# Mutations in a minibinder against a DUF5678 domain-containing protein

Target, a DUF5678 domain-containing protein from Chloroflexota (possibly a single domain of it): MGIVLKEPTLVWQIEQLASQSTRPVEQVLEMAVRTYLDERECDAIHIETEAFWAMHDELLSKFTGQYVAMFHGDVIDYGPDASILEQRVRERLGLLPVLIAPVEPGPRRDLRWRGGRIEAAR

Starting design, a 93-residue minibinder: SLLLFLAYLLFAGVDVKYVRLEQLEDDIYAISVTMPAAEAPRVLENVENFRAGRPNLETGLHYHNFRPKFEVLSVEEERDGDDVTITIRLRRR

Computed backbone of the complex, before any changes:
């Protein structure tokens, strides 16, 4: 089954970019789709993270000391071993975005590093 | 971006001085982070946790969403006095 890009303005724009960068049109399209899908995955993981913290008190009462798997805002599986949990989730959902997180007492932590100056990519 | 998210996980909790994200080829990226040398062992352990499928030391989060998408090609250290720069080269699949 094939996928067809039907919007003429988009086709023209992709063809222009490919010509300007000396790249095959197919490569430009694949790069664009990969970027879009990566951003959707980042967004999905952020949504699951918000759900995890929104229900954190409930999770503590039920799952302290374990990992939970969050998908579409719900706990879909849990267990004491993150790798075993990951294996079950992968068998069930493949590569769909799932948050696997430990249920531990304590405040939400910022995932980012502290300090630092980001230099522009070259 | 997904790369920046992975970088945040690999270097979570580190007192960072500089960060550089580069695209070296269409599918090859580099994350370079300069930090006090004392931070380097935990970062290197987290890179190994990523490769091995073990949870991140700082966050406890599992890398399962990232491992199928990124392959660690190399990990290099460059020491400058009390600082170290760790450069991780990754292939995006």
């Amino acid at each position: 089954m094939g996928i067809v890009l039907k919007e003429p303005t988009l086709v023209w724009q992709i063809e222009q970019l490919a010509s300007q960068s000396t790249r095959p049109v197919e490569q430009v399209l694949e790069m664009a789709v990969r970027t879009y899908l990566d951003e959707r995955e980042c967004d999905a993981i952020h949504i699951e993270t918000e759900a995890f913290w929104a229900m954190h008190d409930e999770l503590l009462s039920k799952f302290t000391g374990q990992y939970v798997a969050m998908f579409h805002g719900d706990v879909i599986d849990y267990g004491p071993d993150a790798s075993i949990l990951e294996q079950r989730v992968r068998e069930r959902l493949g590569l769909l975005p799932v948050l696997i997180a430990p249920v531990e007492p304590g405040p939400r932590r910022d995932l980012r590093w502290r300090g630092g100056r980001i230099e522009a990519a070259r | 971006s997904l790369l920046l998210f992975l970088a945040y996980l690999l270097f979570a909790g580190v007192d960072v001085k500089y960060v550089r994200l580069e695209q070296l080829e269409d599918d090859i990226y580099a994350i370079s982070v300069t930090m006090p040398a004392a931070e380097a062992p935990r970062v290197l352990e987290n890179v190994e946790n990523f490769r091995a499928g073990r949870p991140n030391l700082e966050t406890g989060l599992h890398y399962h969403n990232f491992r199928p998408k990124f392959e660690v090609l190399s990990v290099e250290e460059e020491r400058d006095g009390d600082d170290v720069t760790i450069t991780i080269r990754l292939r995006r699949r």

The site spanned several kinds of surface. The binder's first helix lay against a helical, partly acidic stretch of the target bearing Asp38, Glu41, Cys42 and Ile45. A long binder loop crossed target Ala82, Glu86 and the hydrophobic segment from Leu95 to Ala101. The binder's first strand and the loop before it paired with the backbone of the target's C-terminal tail, near target Trp113. All structures and binding changes described here were computed, and none was measured.

## His64→Asp

Predicted affinity for the target was reduced after His64→Asp. In the binder's long loop, His64 had rested against target Glu86, Val98, Leu99 and Ile100 and hydrogen-bonded to the Val98 backbone. The candidate could not be placed reliably, but aspartate plausibly suited neither the nearby acid nor the hydrophobic residues. The starting design remained the running best.

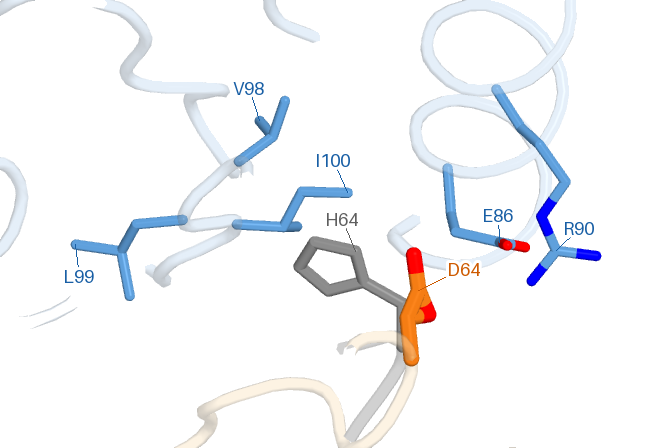
His64→Asp, with the old side chain in gray, the new one in orange, and target Glu86, Arg90, Val98, Leu99 and Ile100 in blue. These views use one predicted model apiece and draw its polar contacts as dashes; a bond that most other predictions lack is treated as absent in the text.

## Glu22→Val

Glu22→Val probably left the binder holding the target about as tightly, according to the prediction. At this first-strand position, glutamate and valine alike only grazed target Ala121. Binder Tyr18 gained packing and a hydrogen bond with target Glu119, without evident benefit, and the mutation was not kept.

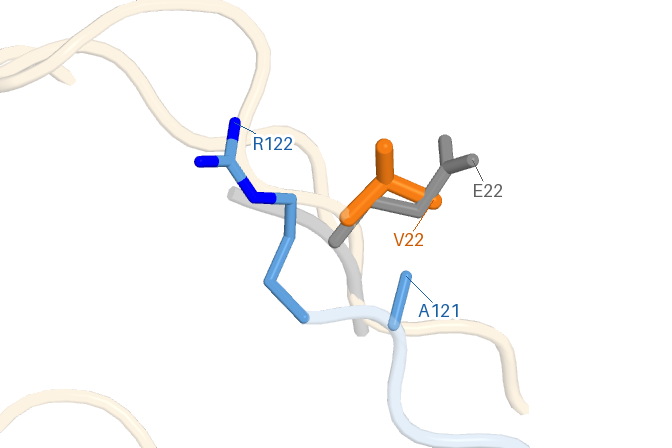
Glu22→Val beside target Ala121 and Arg122.

## Lys69→Asp

The Lys69→Asp candidate was predicted to bind the target worse. Lys69, in the long loop, had lain against target Glu41 and formed a salt bridge with it. No dependable arrangement emerged for the mutant, although reversing the charge would be expected to turn that attraction into repulsion. Lysine was retained.

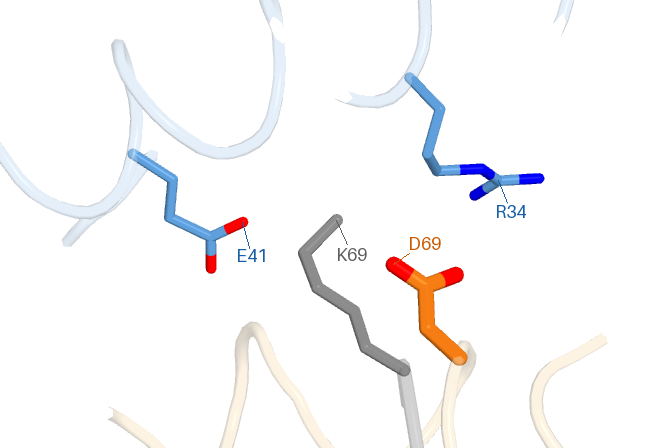
Lys69→Asp with target Arg34 and Glu41.

## Tyr18→Trp and Val19→Asn

In terms of modelled binding, Tyr18→Trp with Val19→Asn put the binder on par with the running best. In the first strand, Tyr18 had skimmed target Gly116, Arg117 and Glu119, whereas tryptophan found no consistent partner. Asn19, like valine, contacted target Trp113 and Ile118 and hydrogen-bonded to the Arg117 and Glu119 backbone, which may explain the tolerance. Elsewhere, binder Val16 lost a backbone bond to target Gly116, while binder Tyr8 gained one to target Trp113. Neither mutation was kept.

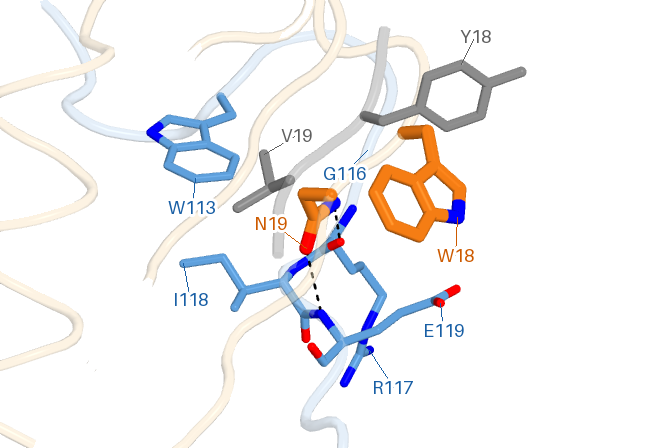
Tyr18→Trp and Val19→Asn with target Trp113 and Gly116 to Glu119.

## Arg20→Asn

With Arg20→Asn, binding was expected to stay level with the running best. This first-strand arginine had made only glancing contact with target Glu119, and asparagine was similarly loose against target Glu119, Ala120 and Ala121. The positive charge apparently contributed little here. The running best was unchanged.

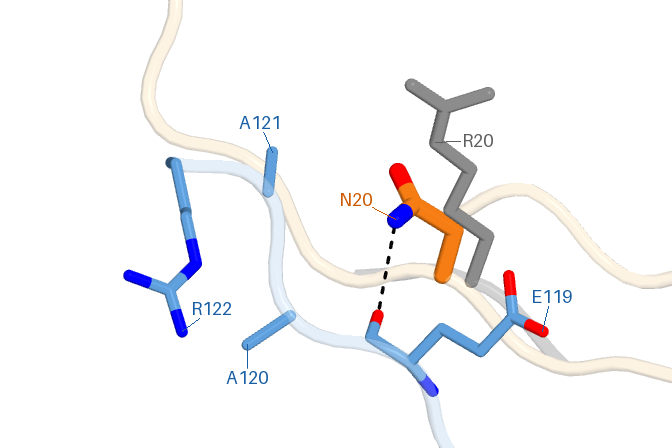
Arg20→Asn alongside target Glu119 to Arg122.

## His62→Ser

Predicted affinity after His62→Ser was greatly improved. In the long loop, serine preserved histidine's hydrogen bond to target Glu86 and its backbone pairing and packing with target Ile100, while giving up packing against target Ala82 and Glu86. Nearby, binder His64 gained contact with target Val89 and Arg90, including a hydrogen bond to the latter. The smaller side chain may have let the loop settle more closely against this helix. The candidate became the running best.

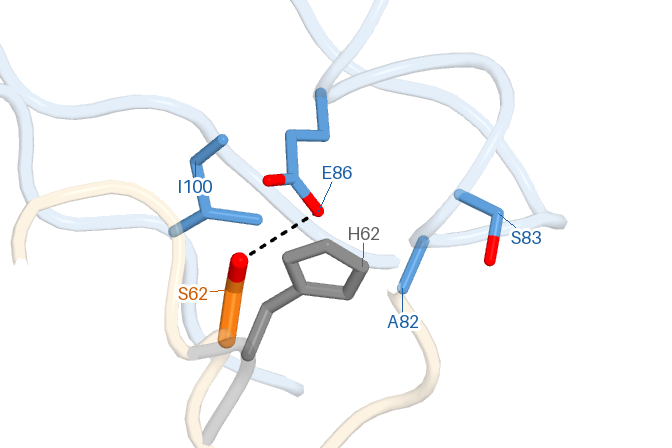
His62→Ser among target Ala82, Ser83, Glu86 and Ile100.

## Tyr8→Val

Tyr8→Val probably left modelled binding about as tight as before. From the first helix, tyrosine had leaned on target Arg112 and Trp113, whereas valine met target Leu111 and Trp113. A smaller hydrophobic group thus seemed sufficient beside the tryptophan, but the mutation was not carried forward.

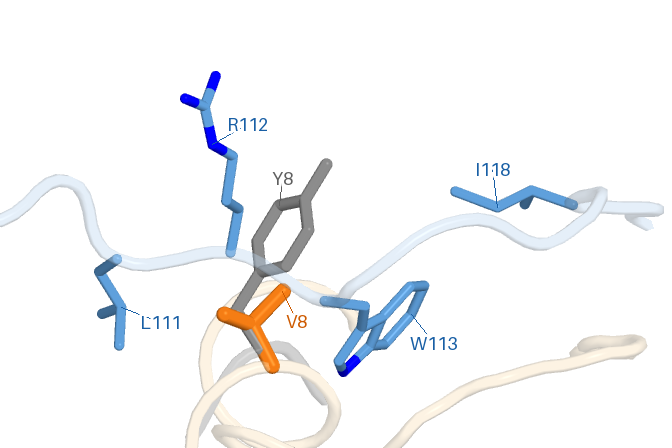
Tyr8→Val with target Leu111, Arg112, Trp113 and Ile118.

## Phe5→Arg and Leu21→Ile

The candidate combining Phe5→Arg and Leu21→Ile was predicted to bind better. In the first helix, position 5 exchanged contact with target Ile45 for contact with target Cys42. In the first strand, position 21 exchanged packing against target Ile118 for a backbone hydrogen bond with target Glu119. Arginine may have complemented the acidic target helix, although it formed no salt bridge, and this comparison alone could not apportion the gain. Both mutations entered the running best.

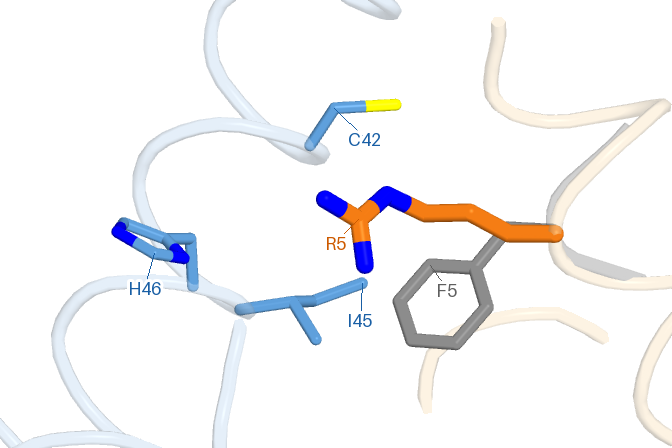
Phe5→Arg beside target Cys42, Ile45 and His46.

## Glu22→Val beside Ile21

For predicted binding, Glu22→Val in this new background was comparable to the running best. Valine now sat against target Ala121, which glutamate had merely brushed. Such a small contact near the end of the tail apparently added little, and Glu22 was retained.

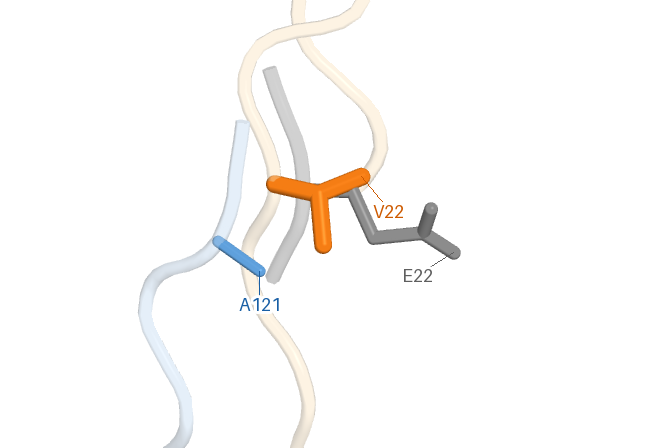
Glu22→Val with target Ala121.

## Glu58→Asp

Once Glu58→Asp was introduced, binding was expected to remain about level. In the long loop, glutamate had lightly touched target Arg109 and Leu111. Aspartate hydrogen-bonded to Arg109 through its own backbone, and binder Tyr18 gained contact with target Arg117. Shortening the side chain while conserving its charge seemed tolerated, but the mutation was not adopted.

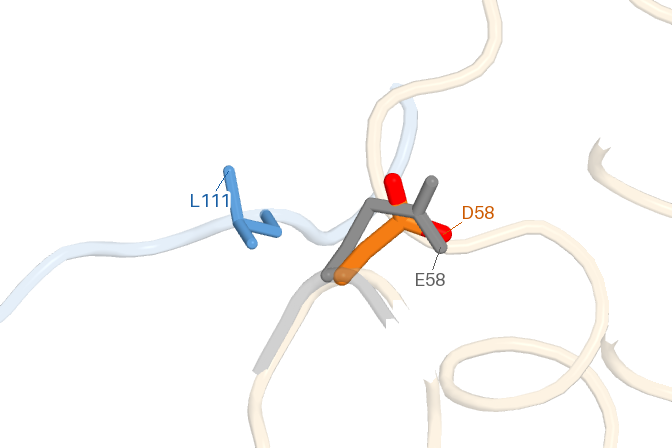
Glu58→Asp near target Leu111.

## Leu2→His and Ala12→Asp

Computed affinity after Leu2→His and Ala12→Asp was sharply reduced. In the first helix, His2 retained leucine's contacts with target Asp38, Glu41 and Cys42. In the following loop, Ala12 had only grazed target Leu111, whereas Asp12 packed against it, formed a salt bridge with target Arg109 and hydrogen-bonded to the target Arg112 backbone. Binder Thr59 and Asn65, however, lost their packing against target Leu111 and Pro97, respectively.

Disturbance of the long loop, or the cost of burying more polar groups, may have outweighed the new bonds. Neither mutation could be singled out, and both were discarded.

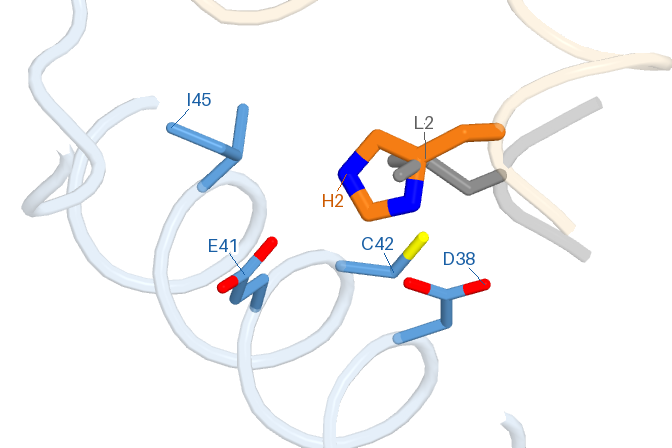
Leu2→His with target Asp38, Glu41, Cys42 and Ile45.

## Asn65→Arg

Asn65→Arg was predicted to leave the binder attached far less tightly. In the long loop, Asn65 had nestled against target Ile45 and Pro97 and hydrogen-bonded to the target Val98 backbone. The mutant's placement was too uncertain to assign contacts, but a long, charged side chain probably fitted this largely nonpolar spot poorly. Asn65 was retained.

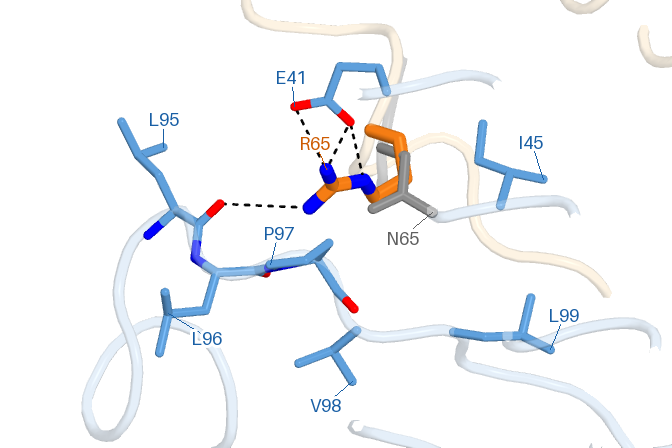
Asn65→Arg among target Glu41, Ile45 and Leu95 to Leu99.

## Ile21→Leu

The Ile21→Leu candidate was modelled as binding about the same. The restored first-strand leucine lacked the backbone bond to target Glu119 and only skimmed target Ala121. Because Arg5 was still present in the binder, the result suggested that Phe5→Arg had supplied most of the earlier paired gain. The running best kept Ile21.

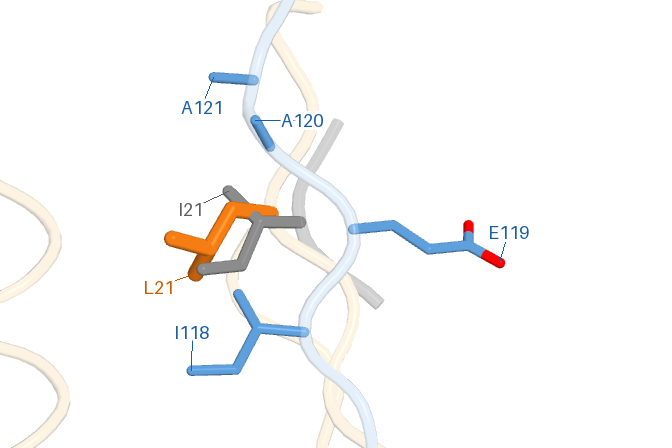
Ile21→Leu alongside target Ile118 to Ala121.

## Asn65→Ile

In terms of predicted binding, Asn65→Ile made the binder far inferior to the running best. Isoleucine maintained contact with target Ile45 but lost both the target Pro97 contact and the hydrogen bond to the target Val98 backbone. Binder His64 also lost contact with target Val89. Together with the arginine result, this implied that the loop position called for a compact polar side chain able to bond to the backbone. The mutation was dropped.

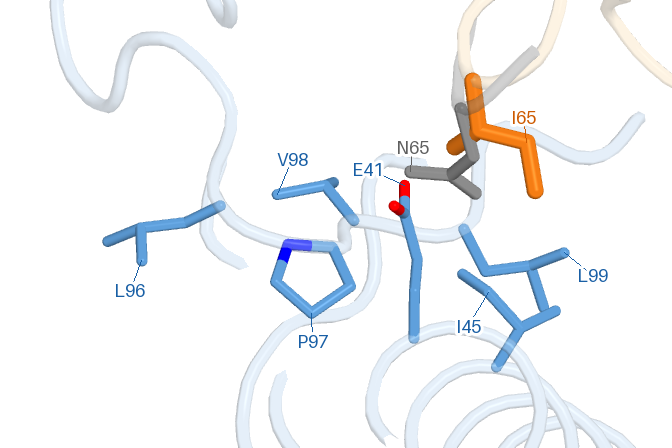
Asn65→Ile among target Glu41, Ile45 and Leu96 to Leu99.

## Thr59→Tyr

With Thr59→Tyr, binding was expected to decrease steeply relative to the running best. Threonine, in the long loop, had rested on target Leu111. Tyrosine kept that contact, reached target Arg109 and hydrogen-bonded to the target Asp110 backbone, while binder Leu61 also gained contact with Leu111. These additions did not explain the loss. Thr59 was retained.

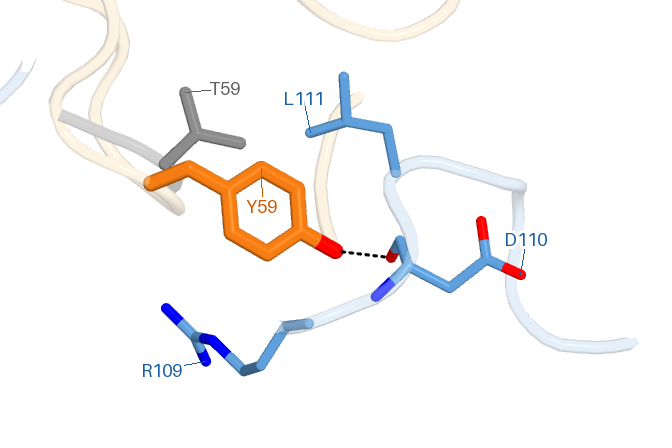
Thr59→Tyr with target Arg109, Asp110 and Leu111.

## Pro55→Glu and Phe66→Met

Predicted affinity after Pro55→Glu and Phe66→Met was much reduced. In the long loop, Pro55 had lain against target Tyr67 and Ala82, while Phe66 had scarcely reached target Ile45. The candidate yielded no reliable binding geometry. Losing proline's rigidity and nonpolar surface, or any support the aromatic ring gave the loop, could have been responsible, but the mutations were not tested separately. Neither was kept.

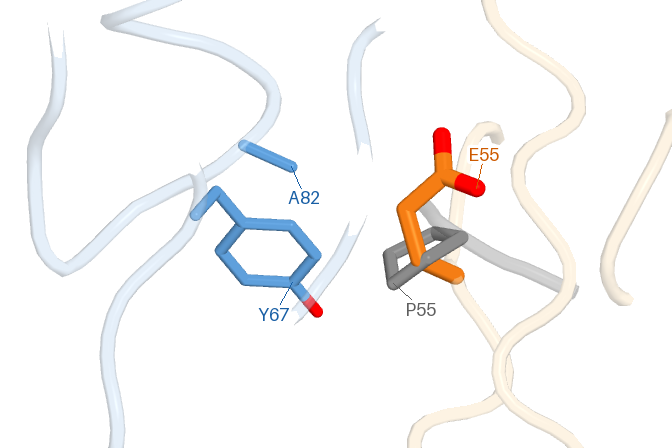
Pro55→Glu beside target Tyr67 and Ala82.

## Lys69→Arg

Lys69→Arg probably tightened binding, according to the prediction. Arginine preserved the loop's salt bridge to target Glu41, and the backbone of binder Leu2 gained a hydrogen bond to target Asp38. Given the earlier loss with aspartate, this position appeared to favor positive charge, with arginine's broad guanidinium group perhaps engaging the carboxylate better than lysine's amine. The candidate became the running best.

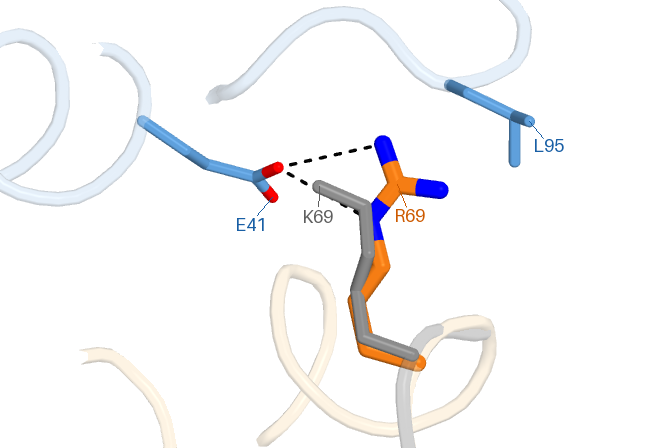
Lys69→Arg with target Glu41 and Leu95.

## Ser1→Tyr

The Ser1→Tyr candidate was predicted to bind far worse. The binder's N-terminal serine had made only faint contact with target Asp38, Glu39 and Cys42. Tyrosine settled against Glu39, but binder Leu2 lost its backbone bond to target Asp38, and binder Arg5 lost contact with target Cys42. The bulky ring may have displaced the start of the first helix. Ser1 was retained.

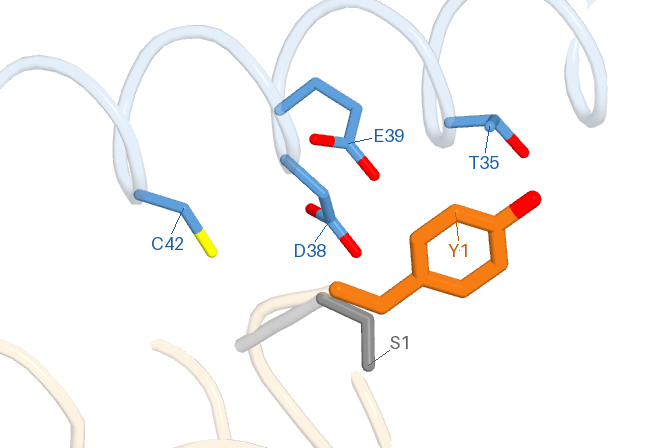
Ser1→Tyr with target Thr35, Asp38, Glu39 and Cys42.

## Final design and target preferences

The best design overall carried Phe5→Arg, Leu21→Ile, His62→Ser and Lys69→Arg. It was predicted to bind far better than the starting design, and its interface was modelled with confidence.

Final sequence: SLLLRLAYLLFAGVDVKYVRIEQLEDDIYAISVTMPAAEAPRVLENVENFRAGRPNLETGLSYHNFRPRFEVLSVEEERDGDDVTITIRLRRR

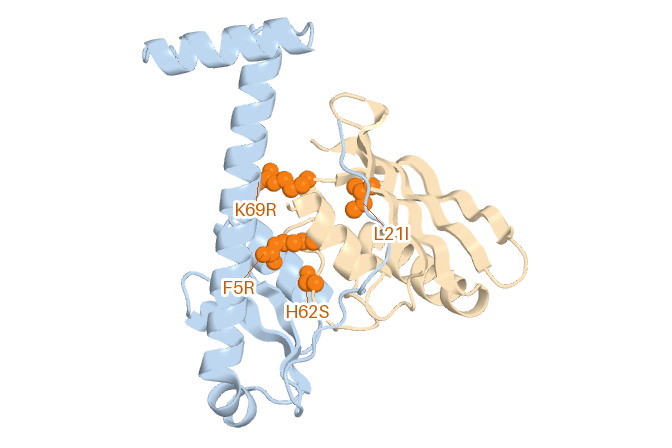
The final complex, with the target in pale blue, the binder in pale orange and side chains that differ from the start as orange spheres.

The predictions favored a closely fitted long loop across target Glu86 and Pro97 to Ile100. In the binder, this meant a small hydrogen-bonding serine at 62, histidine rather than an acid at 64, and asparagine at 65 to reach the target Val98 backbone. Along the acidic target helix, they favored positive charge: arginine at binder position 69, opposite target Glu41, and probably also at position 5. Against the target's tail, binder positions 8 and 19 tolerated substitutions that preserved contact with target Trp113, while the changes tried at binder positions 18 and 20 to 22 made little difference.

The predictions disfavored aspartate at binder positions 64 and 69, arginine or isoleucine at 65, and bulky tyrosine in place of Ser1 or Thr59. Evidence from paired mutations also argued for preserving binder Leu2 with Ala12, and Pro55 with Phe66. Added contacts alone were a poor guide, and the favored designs matched side-chain size and charge to the site while preserving the long loop's hydrogen bonds to the target backbone.